# Fitting a minibinder to a Methylobacteriaceae carrier domain

The binder covers a patch of helices and loops on a carrier domain-containing protein from Methylobacteriaceae, where hydrophobic side chains lie among acidic ones. It is a minibinder of 92 residues.

Target sequence: MVQSIADVREAIFGFIAARNPGLPPGAVDGQTSLVTSDALDSIGILDLMMHLGEHYGFEIDEDAFDLANFESIDTLARFVDDRRSGS

Starting binder: SNTEPERRFIELRGKLLMFASEALQEKGGEVPPDAFDRIVEALRRLAERYVREGRIEELFEFFDRAAAEAMKEPTVEEAFRKLLEALEELEQ

This is the structural model for those sequences.
């Protein structure tokens, strides 16, 4: 459901804000690329995916770090939603 | 941007992230940031060279083999050191 990705999106925003406190409010949105933006460094991207897997209860598989998953925060949120739904 | 070397580098960086995830899950510990950063920069330089020389598939095959060998190390730190060594040797 659309509402279920809103909680994941907010969790991603919170993670980024905690890890990169120098970002101004509103510096990132659902369209922000995690690959090409300054929102997270590469280790930050790793830590984010590991955190999401633990928090939402899905295993990190070889598809988790496909480039497409990080094209935007919303794309990542949809990936997480799909994986936590057991499908 | 959208240059071929940049696209191929980003793909290799994704493989590095998967390697790091696997190592952390299997061995515990922490990713050594200095080795991680040096690997990223080596991959950037190698991707540029191998695309320019028309040999980019050789680099992907080398990375897969080097990563598999590095994963045999008992710790995350040793795995990253092994992978870095392999890539730096390839650059020479």
């Amino acid at each position: 459901m659309v509402q279920s990705i809103a909680d994941v999106r907010e969790a991603i925003f919170g993670f980024i804000a905690a890890r990169n406190p120098g970002l101004p409010p509103g510096a990132v949105d659902g369209q922000t690329s995690l690959v090409t933006s300054d929102a997270l460094d590469s280790i930050g991207i790793l830590d984010l995916m590991m955190h999401l897997g633990e928090h939402y209860g899905f295993e990190i598989d070889e598809d988790a770090f496909d480039l497409a998953n990080f094209e935007s925060i919303d794309t990542l949120a949809r990936f997480v939603d799909d994986r936590r739904s057991g499908s | 941007s959208n240059t071929e070397p940049e696209r191929r580098f980003i793909e290799l960086r994704g493989k590095l992230l998967m390697f790091a995830s696997e190592a952390l899950q299997e061995k515990g510990g922490e990713v050594p940031p200095d080795a991680f950063d040096r690997i990223v920069e080596a991959l950037r330089r190698l991707a540029e060279r191998y695309v320019r020389e028309g040999r980019i598939e050789e680099l992907f095959e080398f990375f897969d083999r080097a990563a598999a060998e590095a994963m045999k190390e008992p710790t995350v730190e040793e795995a990253f050191r092994k992978l870095l060594e392999a890539l730096e040797e390839l650059e020479q």

At the outset, the binder's first helix lays I10, L17, M18, A20, S21, L24 and Q25 against this surface, and its second helix adds F36. All structures and changes in binding described here are predicted, not measured.

Each variant is compared with the template, the best design up to that point. Replacements are always in the binder, and target residues are labelled as such.

## Variant 1

Q: Does Q to H at position 25 raise, lower or preserve predicted binding?

A: It lowers it. Q25, on the first helix, rests against target M50, whereas the histidine variant has no reliable placement on the target. A rigid ring may fit here less easily than flexible glutamine. The starting design remains the template.

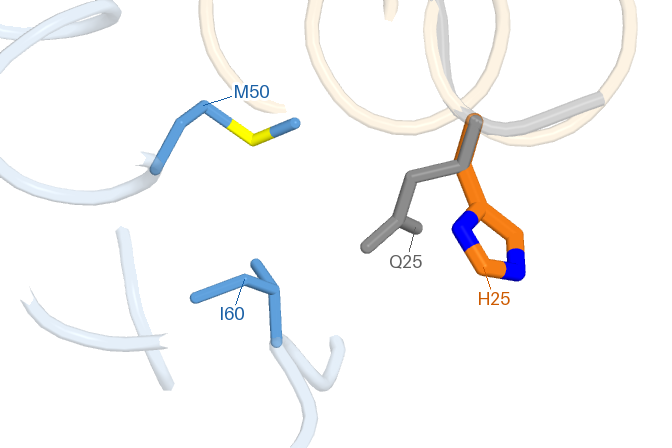
Q to H at position 25 overlaid on the template's pose, with the old side chain gray, the new one orange, and target M50 and I60 blue. These views use one predicted model apiece and draw its polar contacts as dashes; the description keeps to bonds found in a majority of the models.

## Variant 2

Q: Up, down or flat: modelled binding after A to K at position 35?

A: Flat. Neither alanine nor lysine keeps a steady contact with the target from this second-helix position, which probably explains why the added charge matters little. The template keeps A35.

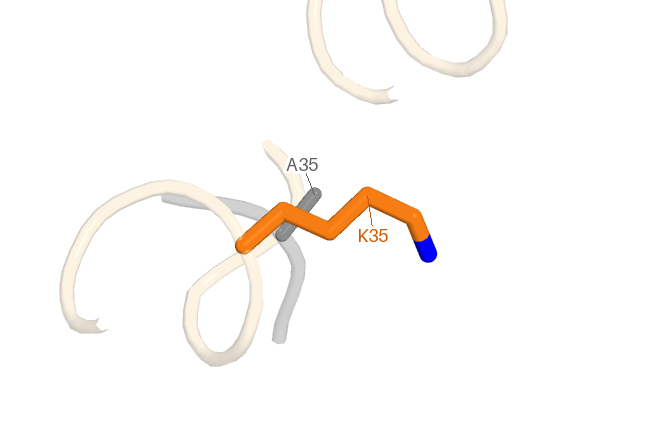
A to K at position 35, with no target residue near enough to draw.

## Variant 3

Q: Would trading the template for a variant with Q to L at position 25 and V to Y at position 31 improve predicted binding?

A: No, it is a setback. In the template, Q25 meets target M50 and the loop residue V31 grazes target L46. With both replaced, no dependable complex emerges. Either change could be responsible, and neither is kept.

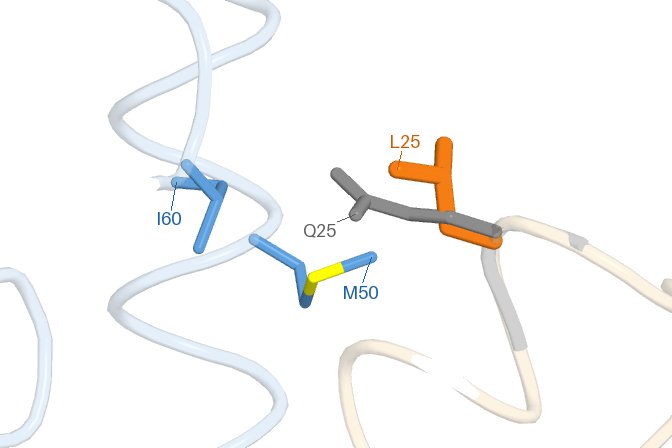
Q to L at position 25, overlaid on the template's pose beside target M50 and I60.

## Variant 4

Q: Is M to Y at position 18 a predicted upgrade?

A: Yes, a large one. On the first helix, tyrosine lies against target D61, E62 and F65, just as methionine does. Nearby, the binder's L24 shifts from target L46 to target M50. Since position 18 keeps its partners, the gain plausibly comes from fit: a broad aromatic ring suits a phenylalanine neighbour, while its hydroxyl tolerates polar surroundings. This variant becomes the template.

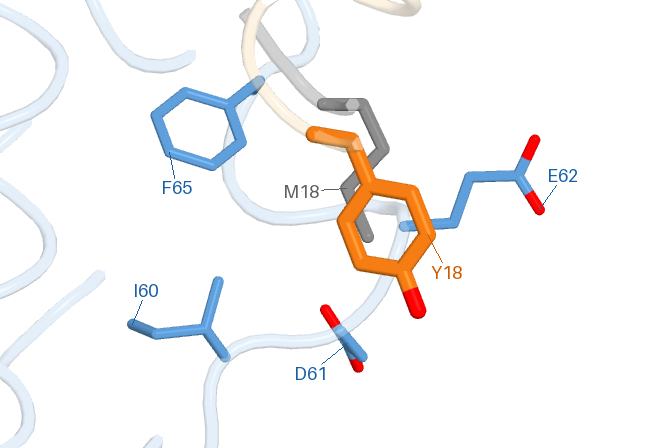
M to Y at position 18, with target I60, D61, E62 and F65.

## Variant 5

Q: With Y to T at position 18 and L to Y at position 24, would the binder be expected to hold on more firmly?

A: No, far less firmly. The template sets Y18 against target D61, E62 and F65, and L24 against target M50; the variant finds no convincing binding arrangement. Lost packing at 18, crowding at 24, or both could explain this. The template stands.

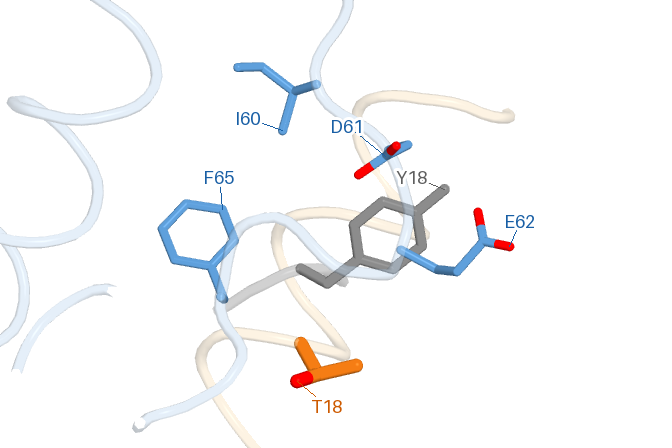
Y to T at position 18, with target I60, D61, E62 and F65.

## Variant 6

Q: Would Q to R at position 25 make predicted binding weaker or stronger?

A: Probably neither; it is roughly equal. Q25 now only brushes target M50 and I60, and arginine brushes just the methionine. Another long, flexible, polar side chain seems acceptable here, but the template keeps Q25.

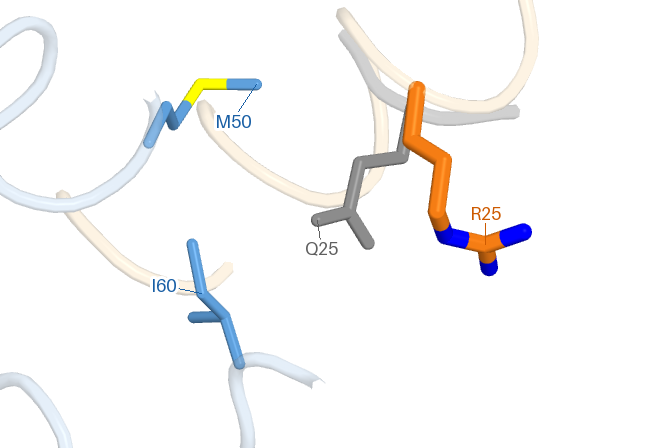
Q to R at position 25, near target M50 and I60.

## Variant 7

Q: Does Y to R at position 18 raise, lower or preserve computed binding?

A: It lowers it sharply. Arginine retains target F65 but gives up target D61 and E62, despite their opposite charge, and the binder's S21 loses target M50. The binder's R13 gains hydrogen bonds to target S42 and the backbone of target V35, and its L17 reaches target L46. These apparently cannot make up for the ring's packing, so Y18 stays.

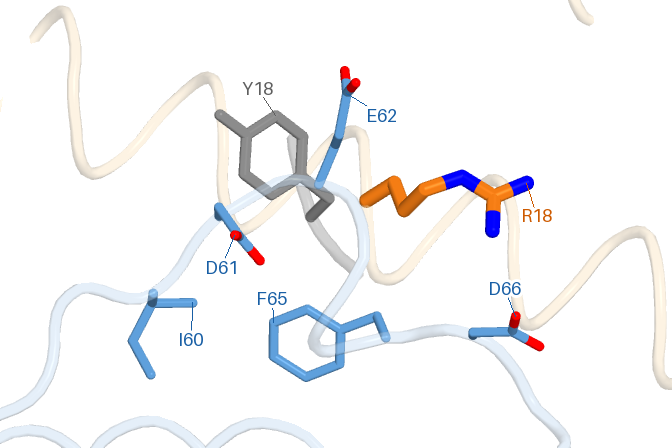
Y to R at position 18, with target I60, D61, E62, F65 and D66.

## Variant 8

Q: Up, down or flat: predicted binding after I to E at position 10 and S to T at position 21?

A: Flat. Both sit on the first helix. Glutamate keeps isoleucine's contact with target L67, while threonine trades serine's partners, target M50 and F65, for target I60. The binder's R13 gains a hydrogen bond to target S42. The replacements may be individually neutral or may cancel, and neither is carried forward.

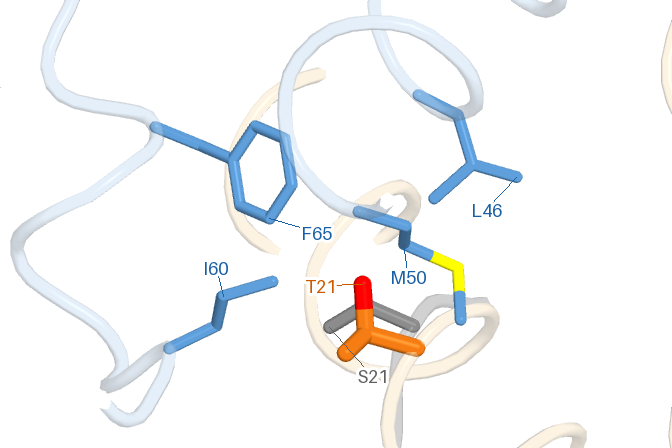
S to T at position 21, among target L46, M50, I60 and F65.

## Variant 9

Q: Would adopting K to I at position 15 and Q to S at position 25 improve modelled binding?

A: No, it is a severe setback. In the template, K15 on the first helix skims target E62, and Q25 skims target M50 and I60. The variant cannot be placed with any certainty. Such light contacts do not explain so large a loss, and both replacements are dropped.

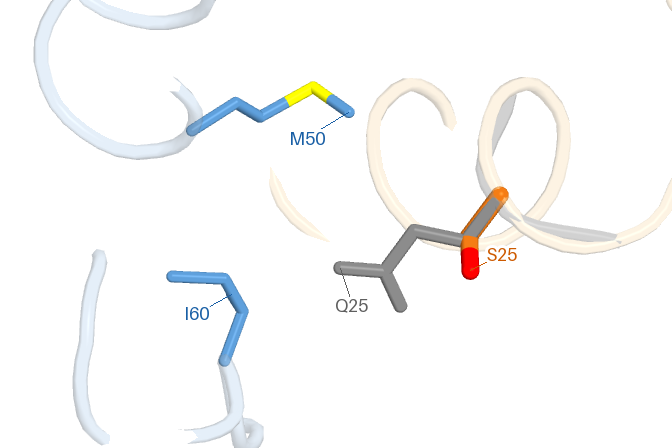
Q to S at position 25, overlaid on the template's pose near target M50 and I60.

## Variant 10

Q: Is Y to K at position 18 a predicted upgrade?

A: No, a downgrade. Lysine keeps target F65 and forms a salt bridge with target D66, but no longer lies against target D61 and E62. The binder's R13, L17 and S21 change contacts as in variant 7. The salt bridge may explain why lysine costs less than arginine, but tyrosine is retained.

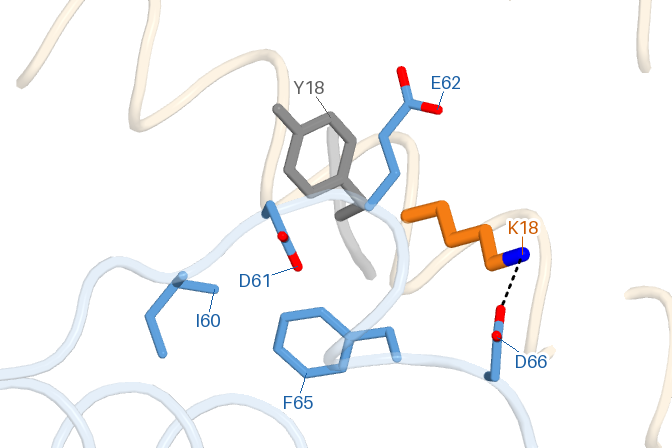
Y to K at position 18, with target I60, D61, E62, F65 and D66.

## Variant 11

Q: Given Y to H at position 18 and S to W at position 21, would the modelled binder grip more firmly?

A: No, less firmly. Of tyrosine's partners, histidine keeps only target E62. Tryptophan adds target I60 to serine's contacts with target M50 and F65, while the binder's A20 parts from target L46. The smaller ring at 18 or the bulk at 21 could be at fault. The template is unchanged.

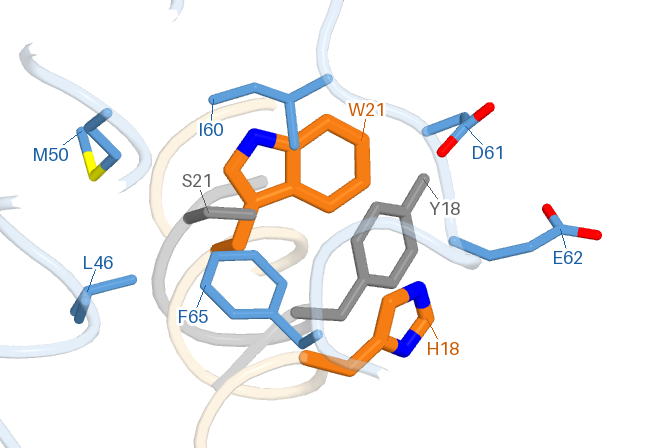
S to W at position 21 and Y to H at position 18, with target L46, M50, I60, D61, E62 and F65.

## Variant 12

Q: Would A to Y at position 20 give weaker or stronger predicted binding?

A: Much weaker, most likely. A20 tucks its methyl group against target L46, and with tyrosine there is no trustworthy model of the complex. The first helix probably runs too close to the target here to admit a ring. A20 stays.

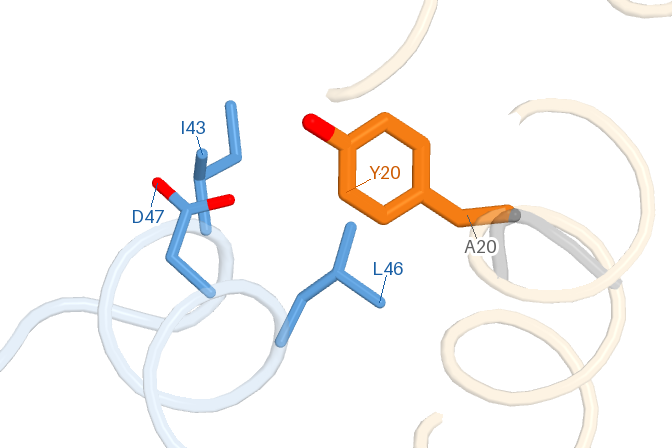
A to Y at position 20, overlaid on the template's pose beside target I43, L46 and D47.

## Variant 13

Q: Does I to Y at position 10 raise, lower or preserve predicted binding?

A: It raises it. Isoleucine contacts target L67, whereas tyrosine spans target V35 and L67, and the binder's R13 gains a hydrogen bond to target S42. That bond also appears in variants that bring no gain, so the ring's fit against a hydrophobic patch is the likelier cause. This variant, carrying Y10 and Y18, becomes the template.

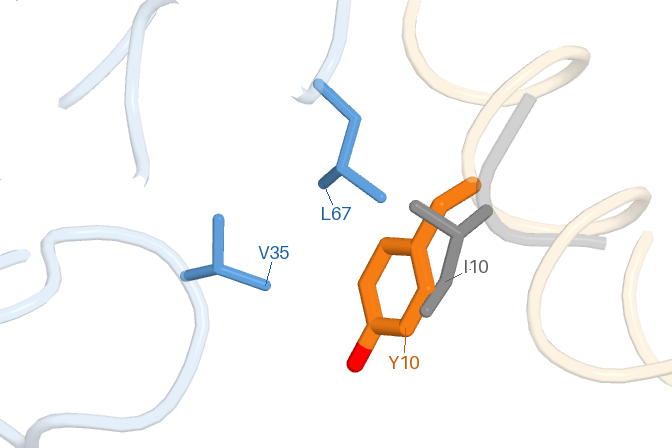
I to Y at position 10, with target V35 and L67.

## Variant 14

Q: Up, down or flat: computed binding after S to A at position 21 and P to R at position 33?

A: Flat. Alanine preserves serine's contacts with target M50 and F65. On the second helix, P33 only grazes target I43, while arginine settles against it and forms a salt bridge with target D41. The added contacts bring the pair no net gain, and the template stays as it is.

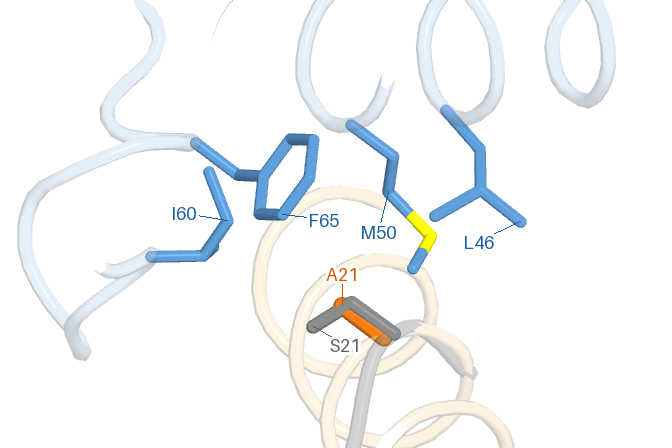
S to A at position 21, among target L46, M50, I60 and F65.

## Variant 15

Q: Would exchanging the template for the variant with Y to F at position 10 improve predicted binding?

A: No, it is a lateral change. Phenylalanine holds target L67 and lets go of target V35. This suggests that the ring matters more than the hydroxyl or the valine contact. Y10 remains.

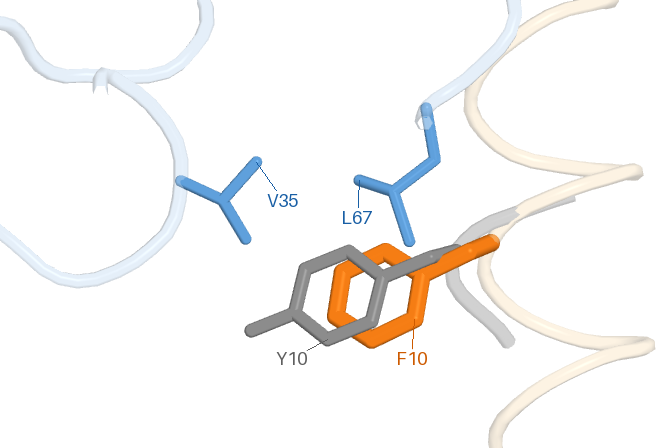
Y to F at position 10, with target V35 and L67.

## Variant 16

Q: Is S to M at position 21 a predicted upgrade?

A: No, a steep downgrade. Methionine keeps target M50 and F65 and adds target I60, but the binder's Y18 loses that same isoleucine and its A20 loses target L46. The longer side chain seems to push its neighbours off their partners; A20 also loses its contact in the W21 variant. Serine is kept.

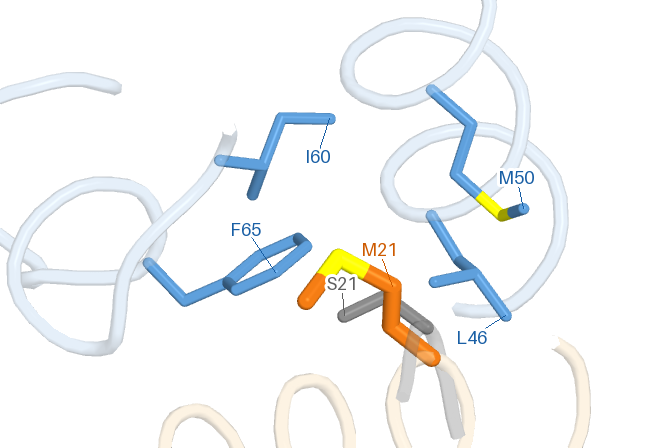
S to M at position 21, among target L46, M50, I60 and F65.

## Variant 17

Q: With Y to V at position 18, would the binder be expected to hold the target more firmly?

A: No, far less firmly. In this template Y18 covers target I60, D61 and E62, whereas valine meets only target F65. Hydrophobicity alone seems insufficient, as a short, branched side chain cannot cover the same surface. The template keeps tyrosine.

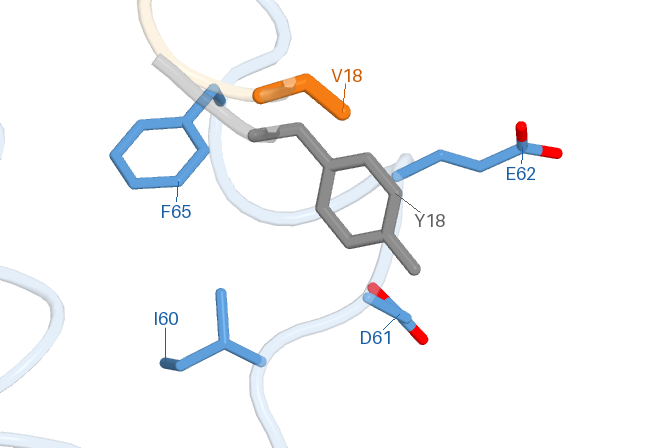
Y to V at position 18, with target I60, D61, E62 and F65.

## Variant 18

Q: Would P to R at position 33 with V to L at position 40 make modelled binding weaker or stronger?

A: Stronger, most likely. Arginine again turns proline's glancing contact with target I43 into close packing and makes a salt bridge with target D41. Farther along the second helix, V40 has no lasting target contact, while leucine lightly touches target S42. R33 brings no net gain alongside A21, and L40 is never tried alone, so the credit belongs to the pair. Both are carried forward.

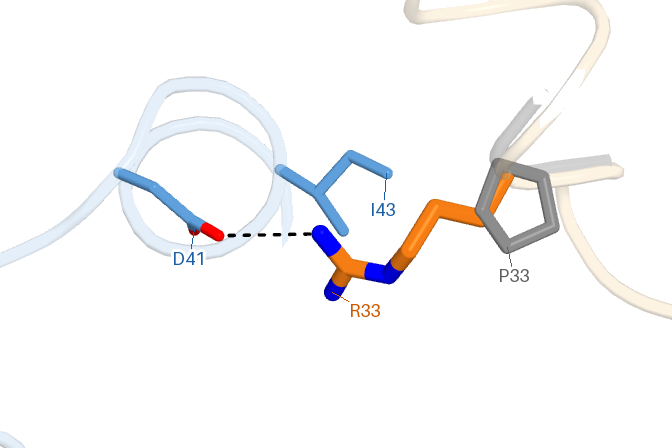
P to R at position 33, with target D41 and I43.

## What this target wants from a binder

Variant 18 is the best design overall. It carries Y10, Y18, R33 and L40, has a confidently modelled interface, and is predicted to bind far better than the start.

Final binder: SNTEPERRFYELRGKLLYFASEALQEKGGEVPRDAFDRILEALRRLAERYVREGRIEELFEFFDRAAAEAMKEPTVEEAFRKLLEALEELEQ

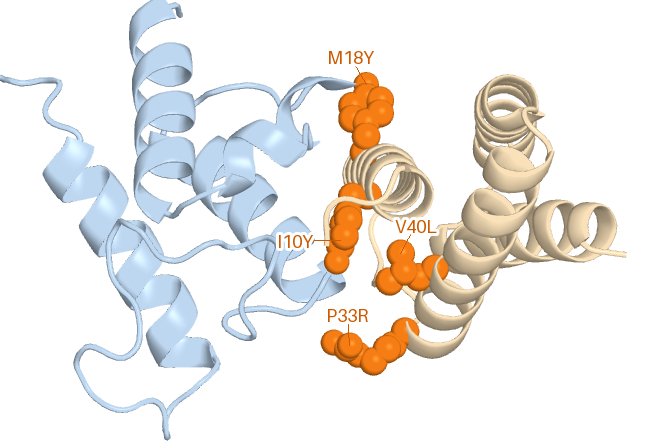
The final complex, with the target pale blue, the binder pale orange, and side chains that differ from the start as orange spheres.

The predictions favor a first helix with two aromatic anchors: tyrosine at position 18 across target I60, D61, E62 and F65, and tyrosine or phenylalanine at position 10 against target L67. They also favor small residues, with alanine at 20 facing target L46 and serine or something similar at 21 facing target M50 and F65. The binder's R13, L17 and L24 complete this face, meeting target S42, F65 and M50 respectively.

On the second helix, F36 lies against target S42 and I43. The predictions favor arginine at 33, beside target D41, in combination with leucine at 40.

They argue against basic or short side chains at 18, and against bulk at 20 or 21, even where it adds a contact. Position 25 fares best with glutamine or arginine; histidine is disfavored there, and leucine and serine appear only in pairs that lower predicted binding.